# Fitting a minibinder to YpzA

How can a small protein grip a largely helical surface where nonpolar side chains lie among polar and charged ones? It must cover the greasy patches while compensating any polar group it takes away from water. That is the problem posed by this site on YpzA, an uncharacterized protein from Bacillus subtilis. All structures and binding effects described here are computed, not measured.

Target sequence: MTSEFHNEDQTGFTDKRQLELAVETAQKTTGAATRGQSKTLVDSAYQAIEDARELSQSEELAALDDPEFVKQQQQLLDDSEHQLDEFKE

Starting binder sequence: SDYLEEEYEYFLEIFDKTSKIYDEVEKKLDPDSPEIKRIIKTLILLLKSTEKIIKALREAIKNN

Predicted structure:
């Protein structure tokens, strides 16, 4: 019997965990960018948000039976993007 | 600036945690598995993003 289901469960790096880390990175970078007033950090923050958002829209996450989790993560990305947009204005 | 150093240490911790996950996946799991390939791609993305942020923070701290 080849029990090959859920390789990410064996690593602890589930699809949810992957998105959580990407979103956390985006949130922290956004905070650092606005506090440090660095254009390089702002650019990095936008890139981190884009990367996390792309991940949040993956077919693997859409197949999960937990759409509220994905919505919550996307809302956090929206909040971070809004914060950066206001900083630039 | 204490806030920049706090953020720097946080991202070093994130980089370390992500690197350990990458090493574990690469050593223990089948690299031909589509699931593992996707996980590795995500880990590489996170490592590259975190490395850029760490470098930017080092420069910001150095210039203070």
């Amino acid at each position: 019997m080849t029990s090959e289901f859920h390789n990410e469960d064996q690593t602890g790096f589930t699809d949810k965990r992957q998105l959580e880390l990407a979103v956390e990175t985006a949130q922290k970078t956004t905070g650092a960018a606005t506090r440090g007033q660095s254009k390089t950090l702002v650019d990095s923050a936008y890139q981190a948000i884009e990367d996390a958002r792309e991940l949040s829209q993956s077919e693997e996450l859409a197949a999960l039976d937990d759409p509220e989790f994905v919505k919550q993560q996307q809302q956090l990305l929206d909040d971070s993007e809004h914060q950066l947009d206001e900083f630039k204005e | 600036s204490d806030y920049l150093e706090e953020e720097y240490e946080y991202f070093l911790e994130i980089f370390d945690k992500t690197s350990k996950i990458y090493d574990e996946v690469e050593k223990k799991l089948d690299p031909d598995s589509p699931e593992i390939k996707r996980i590795i791609k995500t880990l590489i993305l996170l490592l590259k993003s975190t490395e850029k942020i760490i470098k930017a923070l080092r420069e910001a701290i150095k210039n203070n």

The binder has 64 residues and two helices, and initially its position on YpzA cannot be reliably predicted. Each round makes replacements in the reference, meaning the best binder so far, and is judged against it.

## Round 1

What does p.Tyr3Glu/p.Tyr10Phe/p.Ile53Ala do?

The modelled interface stays about the same. Helix 1 trades an aromatic ring for an acid and loses a hydroxyl, while helix 2 loses nonpolar bulk. No dependable binding arrangement emerges, and the starting design remains the reference.

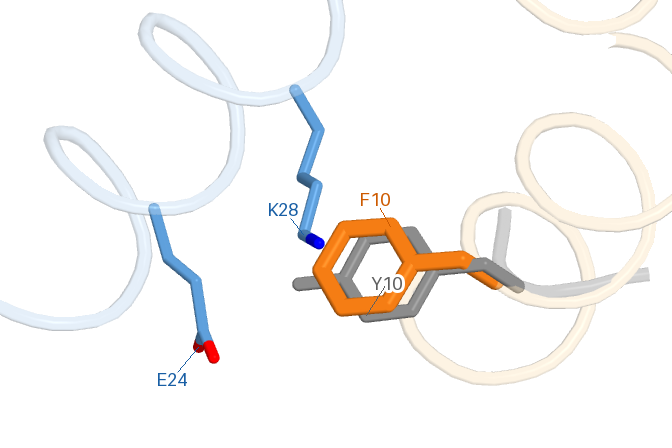
Binder replacement p.Tyr10Phe, with the old side chain in gray, the new one in orange, and target Glu24 and Lys28 in blue. The close-ups each come from a single predicted structure, whose polar contacts are dashed; the discussion ignores those that don't recur across predictions.

## Round 2

How does the binder fare with p.Tyr10Gln/p.Phe11Ser/p.Arg38His?

Little changes in the modelled interface, so the reference stands. Two aromatic residues on helix 1 become polar, and a helix 2 arginine becomes a mostly neutral histidine. The binder's placement remains uncertain.

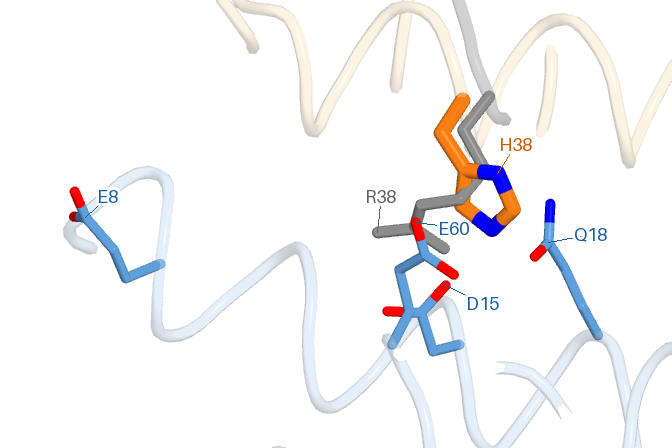
Binder p.Arg38His with target Glu8, Asp15, Gln18 and Glu60.

## Round 3

What follows from p.Arg38Ile/p.Thr42Ile/p.Leu46Ile?

The modelled interface deteriorates, and the set is dropped. Helix 2 gives up a positive charge and a hydroxyl as it acquires nonpolar isoleucines. There are no trustworthy contacts to explain the setback.

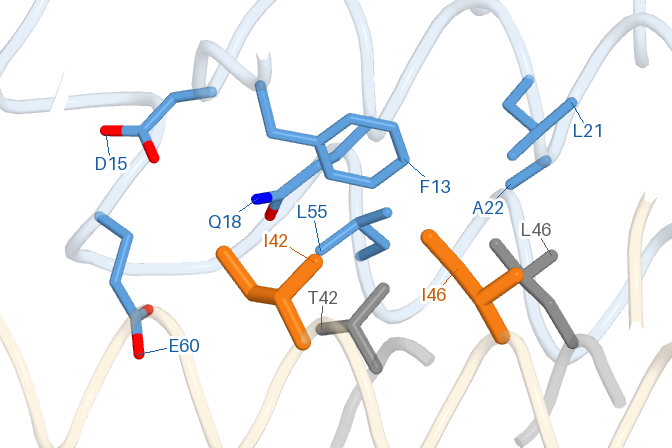
Binder p.Thr42Ile/p.Leu46Ile with target residues including Phe13, Gln18, Leu21 and Ala22.

## Round 4

What is the effect of p.Ile36Thr/p.Arg38Ile/p.Thr42Ile?

With these helix 2 replacements the modelled interface deteriorates, and the reference is retained. The isoleucines at binder positions 38 and 42 are shared with round 3, which casts suspicion on them without isolating either.

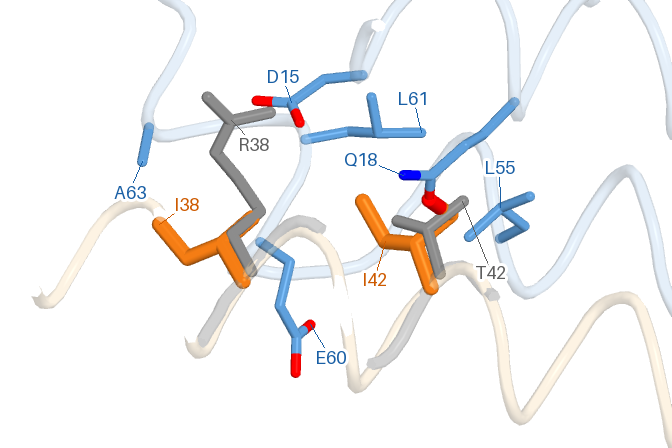
Binder p.Arg38Ile/p.Thr42Ile, with the old binder overlaid on the new pose, and target residues including Asp15, Gln18, Leu55 and Glu60.

## Round 5

Does p.Ser33Gln/p.Ile36Lys/p.Leu45Tyr make a difference?

The modelled interface is essentially unchanged, and nothing is kept. A longer polar side chain in the binder's loop, together with a new charge and an aromatic ring on helix 2, leaves the docking unresolved.

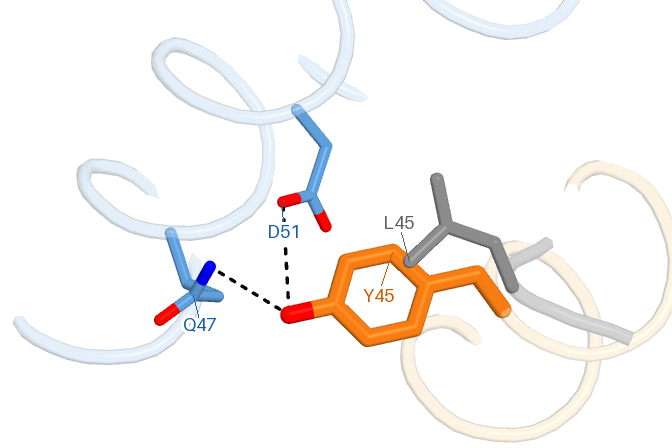
Binder p.Leu45Tyr with target Gln47 and Asp51.

## Round 6

What comes of p.Glu7Gln/p.Thr42Ile/p.Leu43Ile?

The modelled interface holds roughly level with the reference, which stays. Helix 1 loses a negative charge and helix 2 gains isoleucines, still without a clear placement. Binder Ile42 is tolerated in this company, hinting that position 38 matters more in rounds 3 and 4.

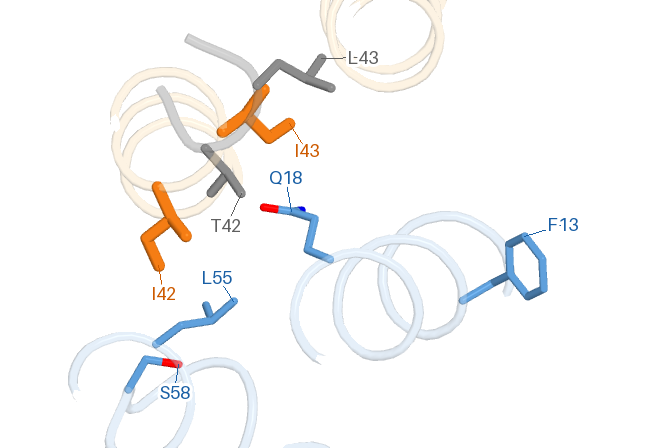
Binder p.Thr42Ile/p.Leu43Ile with target Phe13, Gln18, Leu55 and Ser58.

## Round 7

What does p.Ala56Thr do alone?

It leaves the modelled interface much as it is and is not adopted. A hydroxyl and a little extra bulk late in helix 2 do not settle where the binder sits.

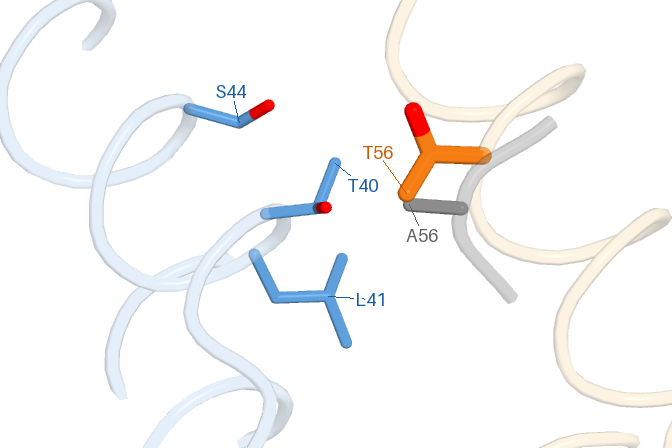
Binder p.Ala56Thr with target Thr40, Leu41 and Ser44.

## Round 8

How does p.Arg38Lys compare with the reference?

The modelled interface deteriorates slightly, so the reference keeps its arginine. Lysine preserves the positive charge on helix 2 but offers fewer hydrogen-bond donors. With neither binder reliably placed, the cause is unclear.

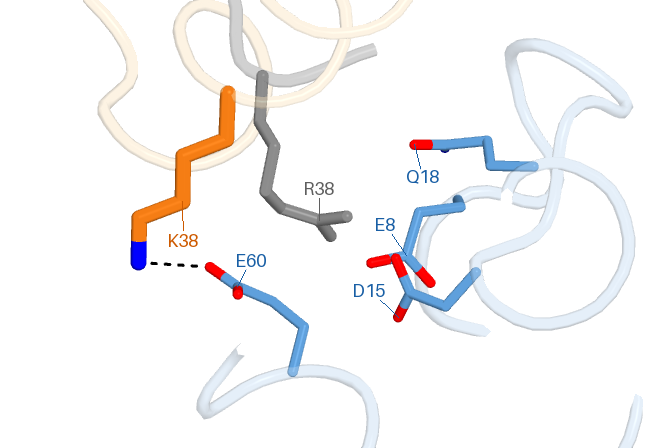
Binder p.Arg38Lys with target Glu8, Asp15, Gln18 and Glu60.

## Round 9

What happens with p.Arg38Ile/p.Ile39Leu/p.Ser49Leu?

The modelled interface deteriorates, and this greasier helix 2 is set aside. Every variant with binder Ile38 has lost ground, suggesting that the position prefers a polar side chain. That replacement never appears alone, however, and no reliable contacts test the idea here.

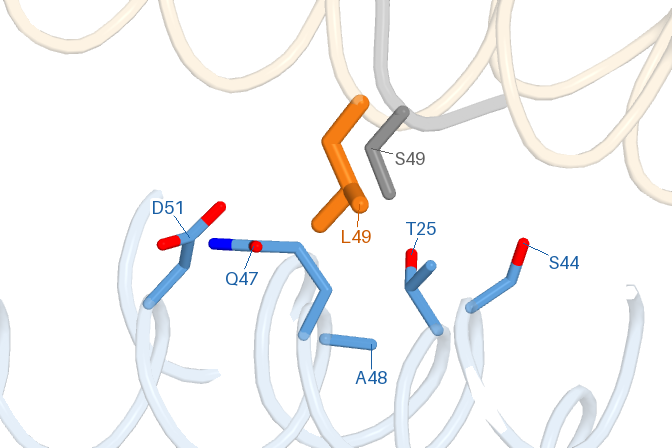
Binder p.Ser49Leu with target Thr25, Ser44, Gln47, Ala48 and Asp51.

## Round 10

Does p.Ile53Ser alter the prediction?

There is no appreciable change in the modelled interface, and the starting design is still the reference. As in round 1, shrinking this helix 2 side chain leaves the binding arrangement undefined, so little is learned about its role in a docked binder.

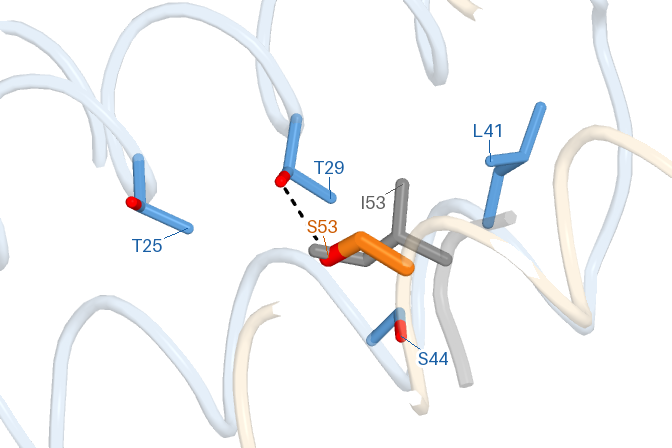
Binder p.Ile53Ser with target Thr25, Thr29, Leu41 and Ser44.

## Round 11

What results from p.Ile14Arg/p.Arg38Lys/p.Ser49Gln?

The modelled interface improves, and this design becomes the reference. The binder now takes up a credible position. On helix 1, its Arg14 lies against target Leu21, hydrogen-bonds to that residue's backbone and to target Thr25, and forms a salt bridge with target Glu24. An isoleucine side chain can make none of these polar links.

On helix 2, binder Lys38 forms a salt bridge with target Asp15 and rests against Glu60, while binder Gln49 meets target Thr25 and Ala48. Long polar side chains plausibly suit this mixed surface by combining packing with polar bonds. Since Lys38 alone is slightly unfavorable in round 8, the gain probably depends on the other replacements or on the combination.

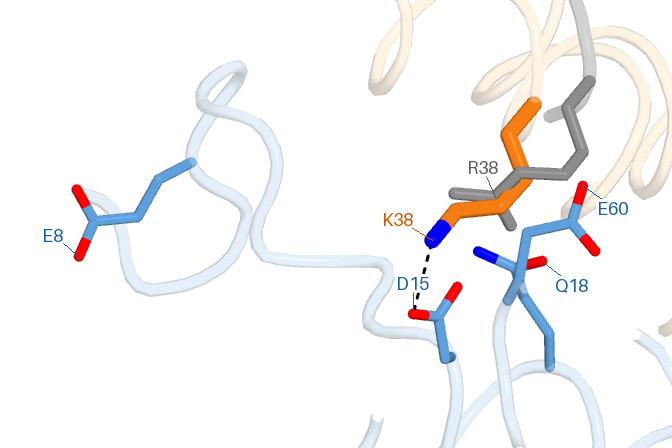
Binder p.Arg38Lys with target Glu8, Asp15, Gln18 and Glu60.

## Round 12

Where does p.Leu46Gln/p.Ala60Thr/p.Asn64Thr lead?

The modelled interface improves, and all three replacements carry forward. Near the end of helix 2, binder Ala60 only grazes target Ser38 and Leu41. Threonine nestles against both and against target Gly36, and hydrogen-bonds to Ser38. Binder Leu46 contacts target Phe13, Leu21 and Ala22, whereas glutamine keeps only Phe13. The binder's terminal residue 64 has no persistent contact before or after.

Elsewhere, the salt bridges from binder Arg14 to target Glu24 and binder Lys38 to target Asp15 disappear, as does the hydrogen bond from binder Thr42 to target Gln18. Lys38 now pairs with target Glu60. The closer fit of Thr60 may outweigh the losses, but its contribution is not isolated.

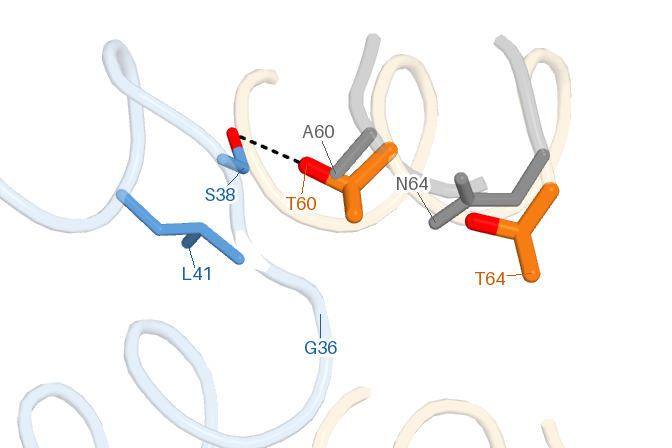
Binder p.Ala60Thr/p.Asn64Thr with target Gly36, Ser38 and Leu41.

## Round 13

What difference does p.Leu57Val make?

The modelled interface deteriorates sharply, so leucine stays. Binder Leu57, on helix 2, presses against target Leu41, and with valine the whole binder loses its reliable placement. Valine is shorter and less favorable in helices, so it may fail to sustain an important nonpolar contact.

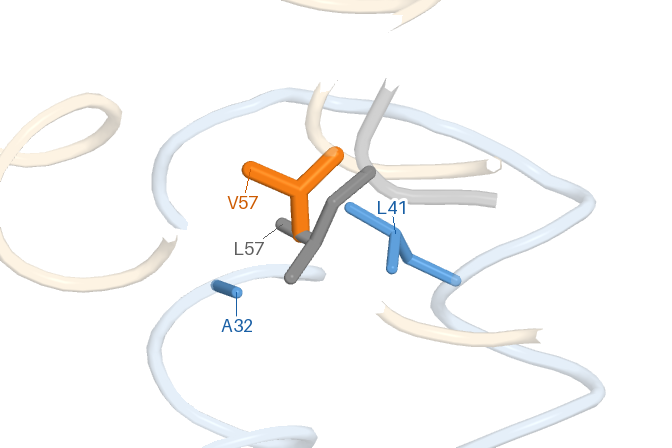
Binder p.Leu57Val with target Ala32 and Leu41.

## Round 14

How does the design respond to p.Ile39Lys?

Its modelled interface improves, making this the new reference. Early in helix 2, binder Ile39 only brushes target Phe13, and lysine makes similarly faint contact with target Asn7. These contacts hardly explain the gain.

The benefit may be indirect. Binder Ile21 gains packing against target Phe13 as binder Thr42 loses it, and binder Gln49 and Ile53 settle against target Ala48 and Thr29, respectively.

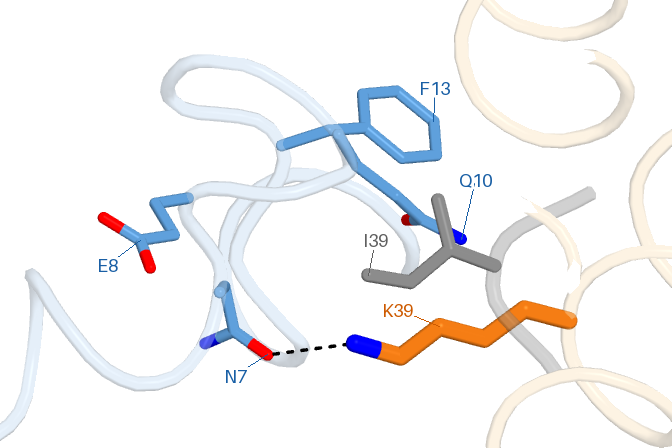
Binder p.Ile39Lys with target Asn7, Glu8, Gln10 and Phe13.

## Round 15

What does p.Arg14Ile/p.Val25Ile/p.Lys38Arg bring?

The modelled interface deteriorates greatly, and the reference is kept. Binder Ile14 lies against target Glu24 but lacks arginine's packing with target Leu21 and its hydrogen bonds to Leu21 and Thr25. Binder Ile25 skims target Thr14, where valine has no lasting contact, and binder Arg38 preserves the salt bridge to target Glu60.

The binder also shifts. Its Tyr3 leaves target Gly31 and hydrogen-bonds to Arg35, its Glu7 moves from target Lys28 to Ala32, and its Tyr10 loses a hydrogen bond to target Glu24. Removing Arg14 is a plausible cause, consistent with round 11, although neither round tests that position alone.

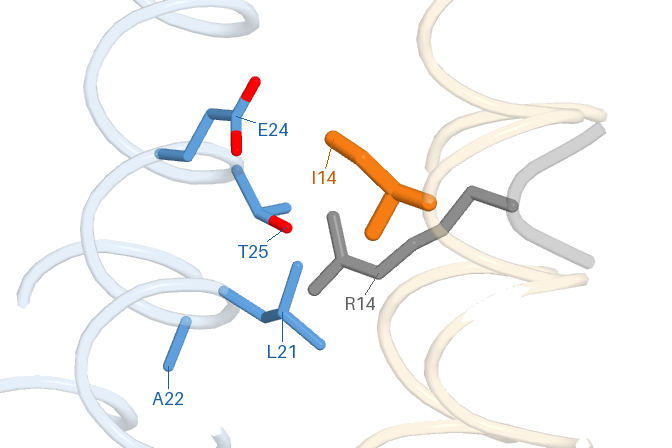
Binder p.Arg14Ile with target Leu21, Ala22, Glu24 and Thr25.

## The design and its target

The best design overall comes from round 14 and carries p.Ile14Arg/p.Arg38Lys/p.Ile39Lys/p.Leu46Gln/p.Ser49Gln/p.Ala60Thr/p.Asn64Thr. Its modelled interface improves greatly over the start, though confidence in that interface is only moderate.

Final binder sequence: SDYLEEEYEYFLERFDKTSKIYDEVEKKLDPDSPEIKKKIKTLILQLKQTEKIIKALRETIKNT

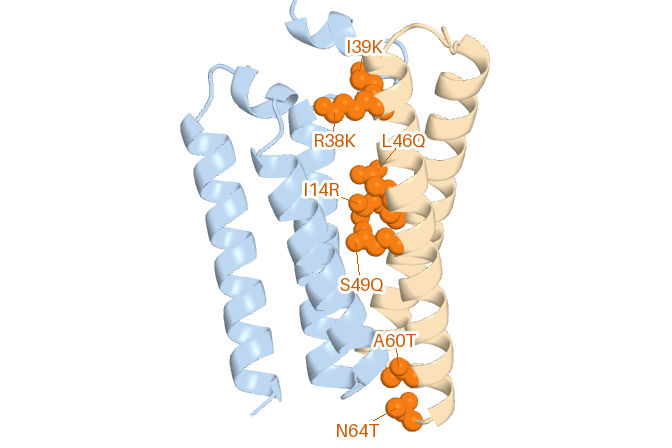
The final complex, with the target in pale blue, the binder in pale orange, and side chains that differ from the start as orange spheres.

On binder helix 1, the predictions favor designs with arginine at position 14, hydrogen-bonding to target Thr25 and the Leu21 backbone. In the final model, the binder's aromatic Tyr10 and Phe11 lie against target Lys28, its Tyr3 and Leu4 cover the region from target Gly31 to Gly36, and its Ile21 meets target Phe13.

On helix 2, the clearest predicted preference is for leucine at 57, against target Leu41. The favored combination also has threonine at 60 beside target Ser38, glutamine at 49 hydrogen-bonding to target Asp51, and a positive side chain at 38 near target Glu60. Lysine is preferred to isoleucine at 39 despite making little contact.

The predictions argue against shortening binder Leu57 to valine and, less certainly because the evidence comes from combined replacements, against isoleucine at binder positions 14 and 38, where the target offers polar partners.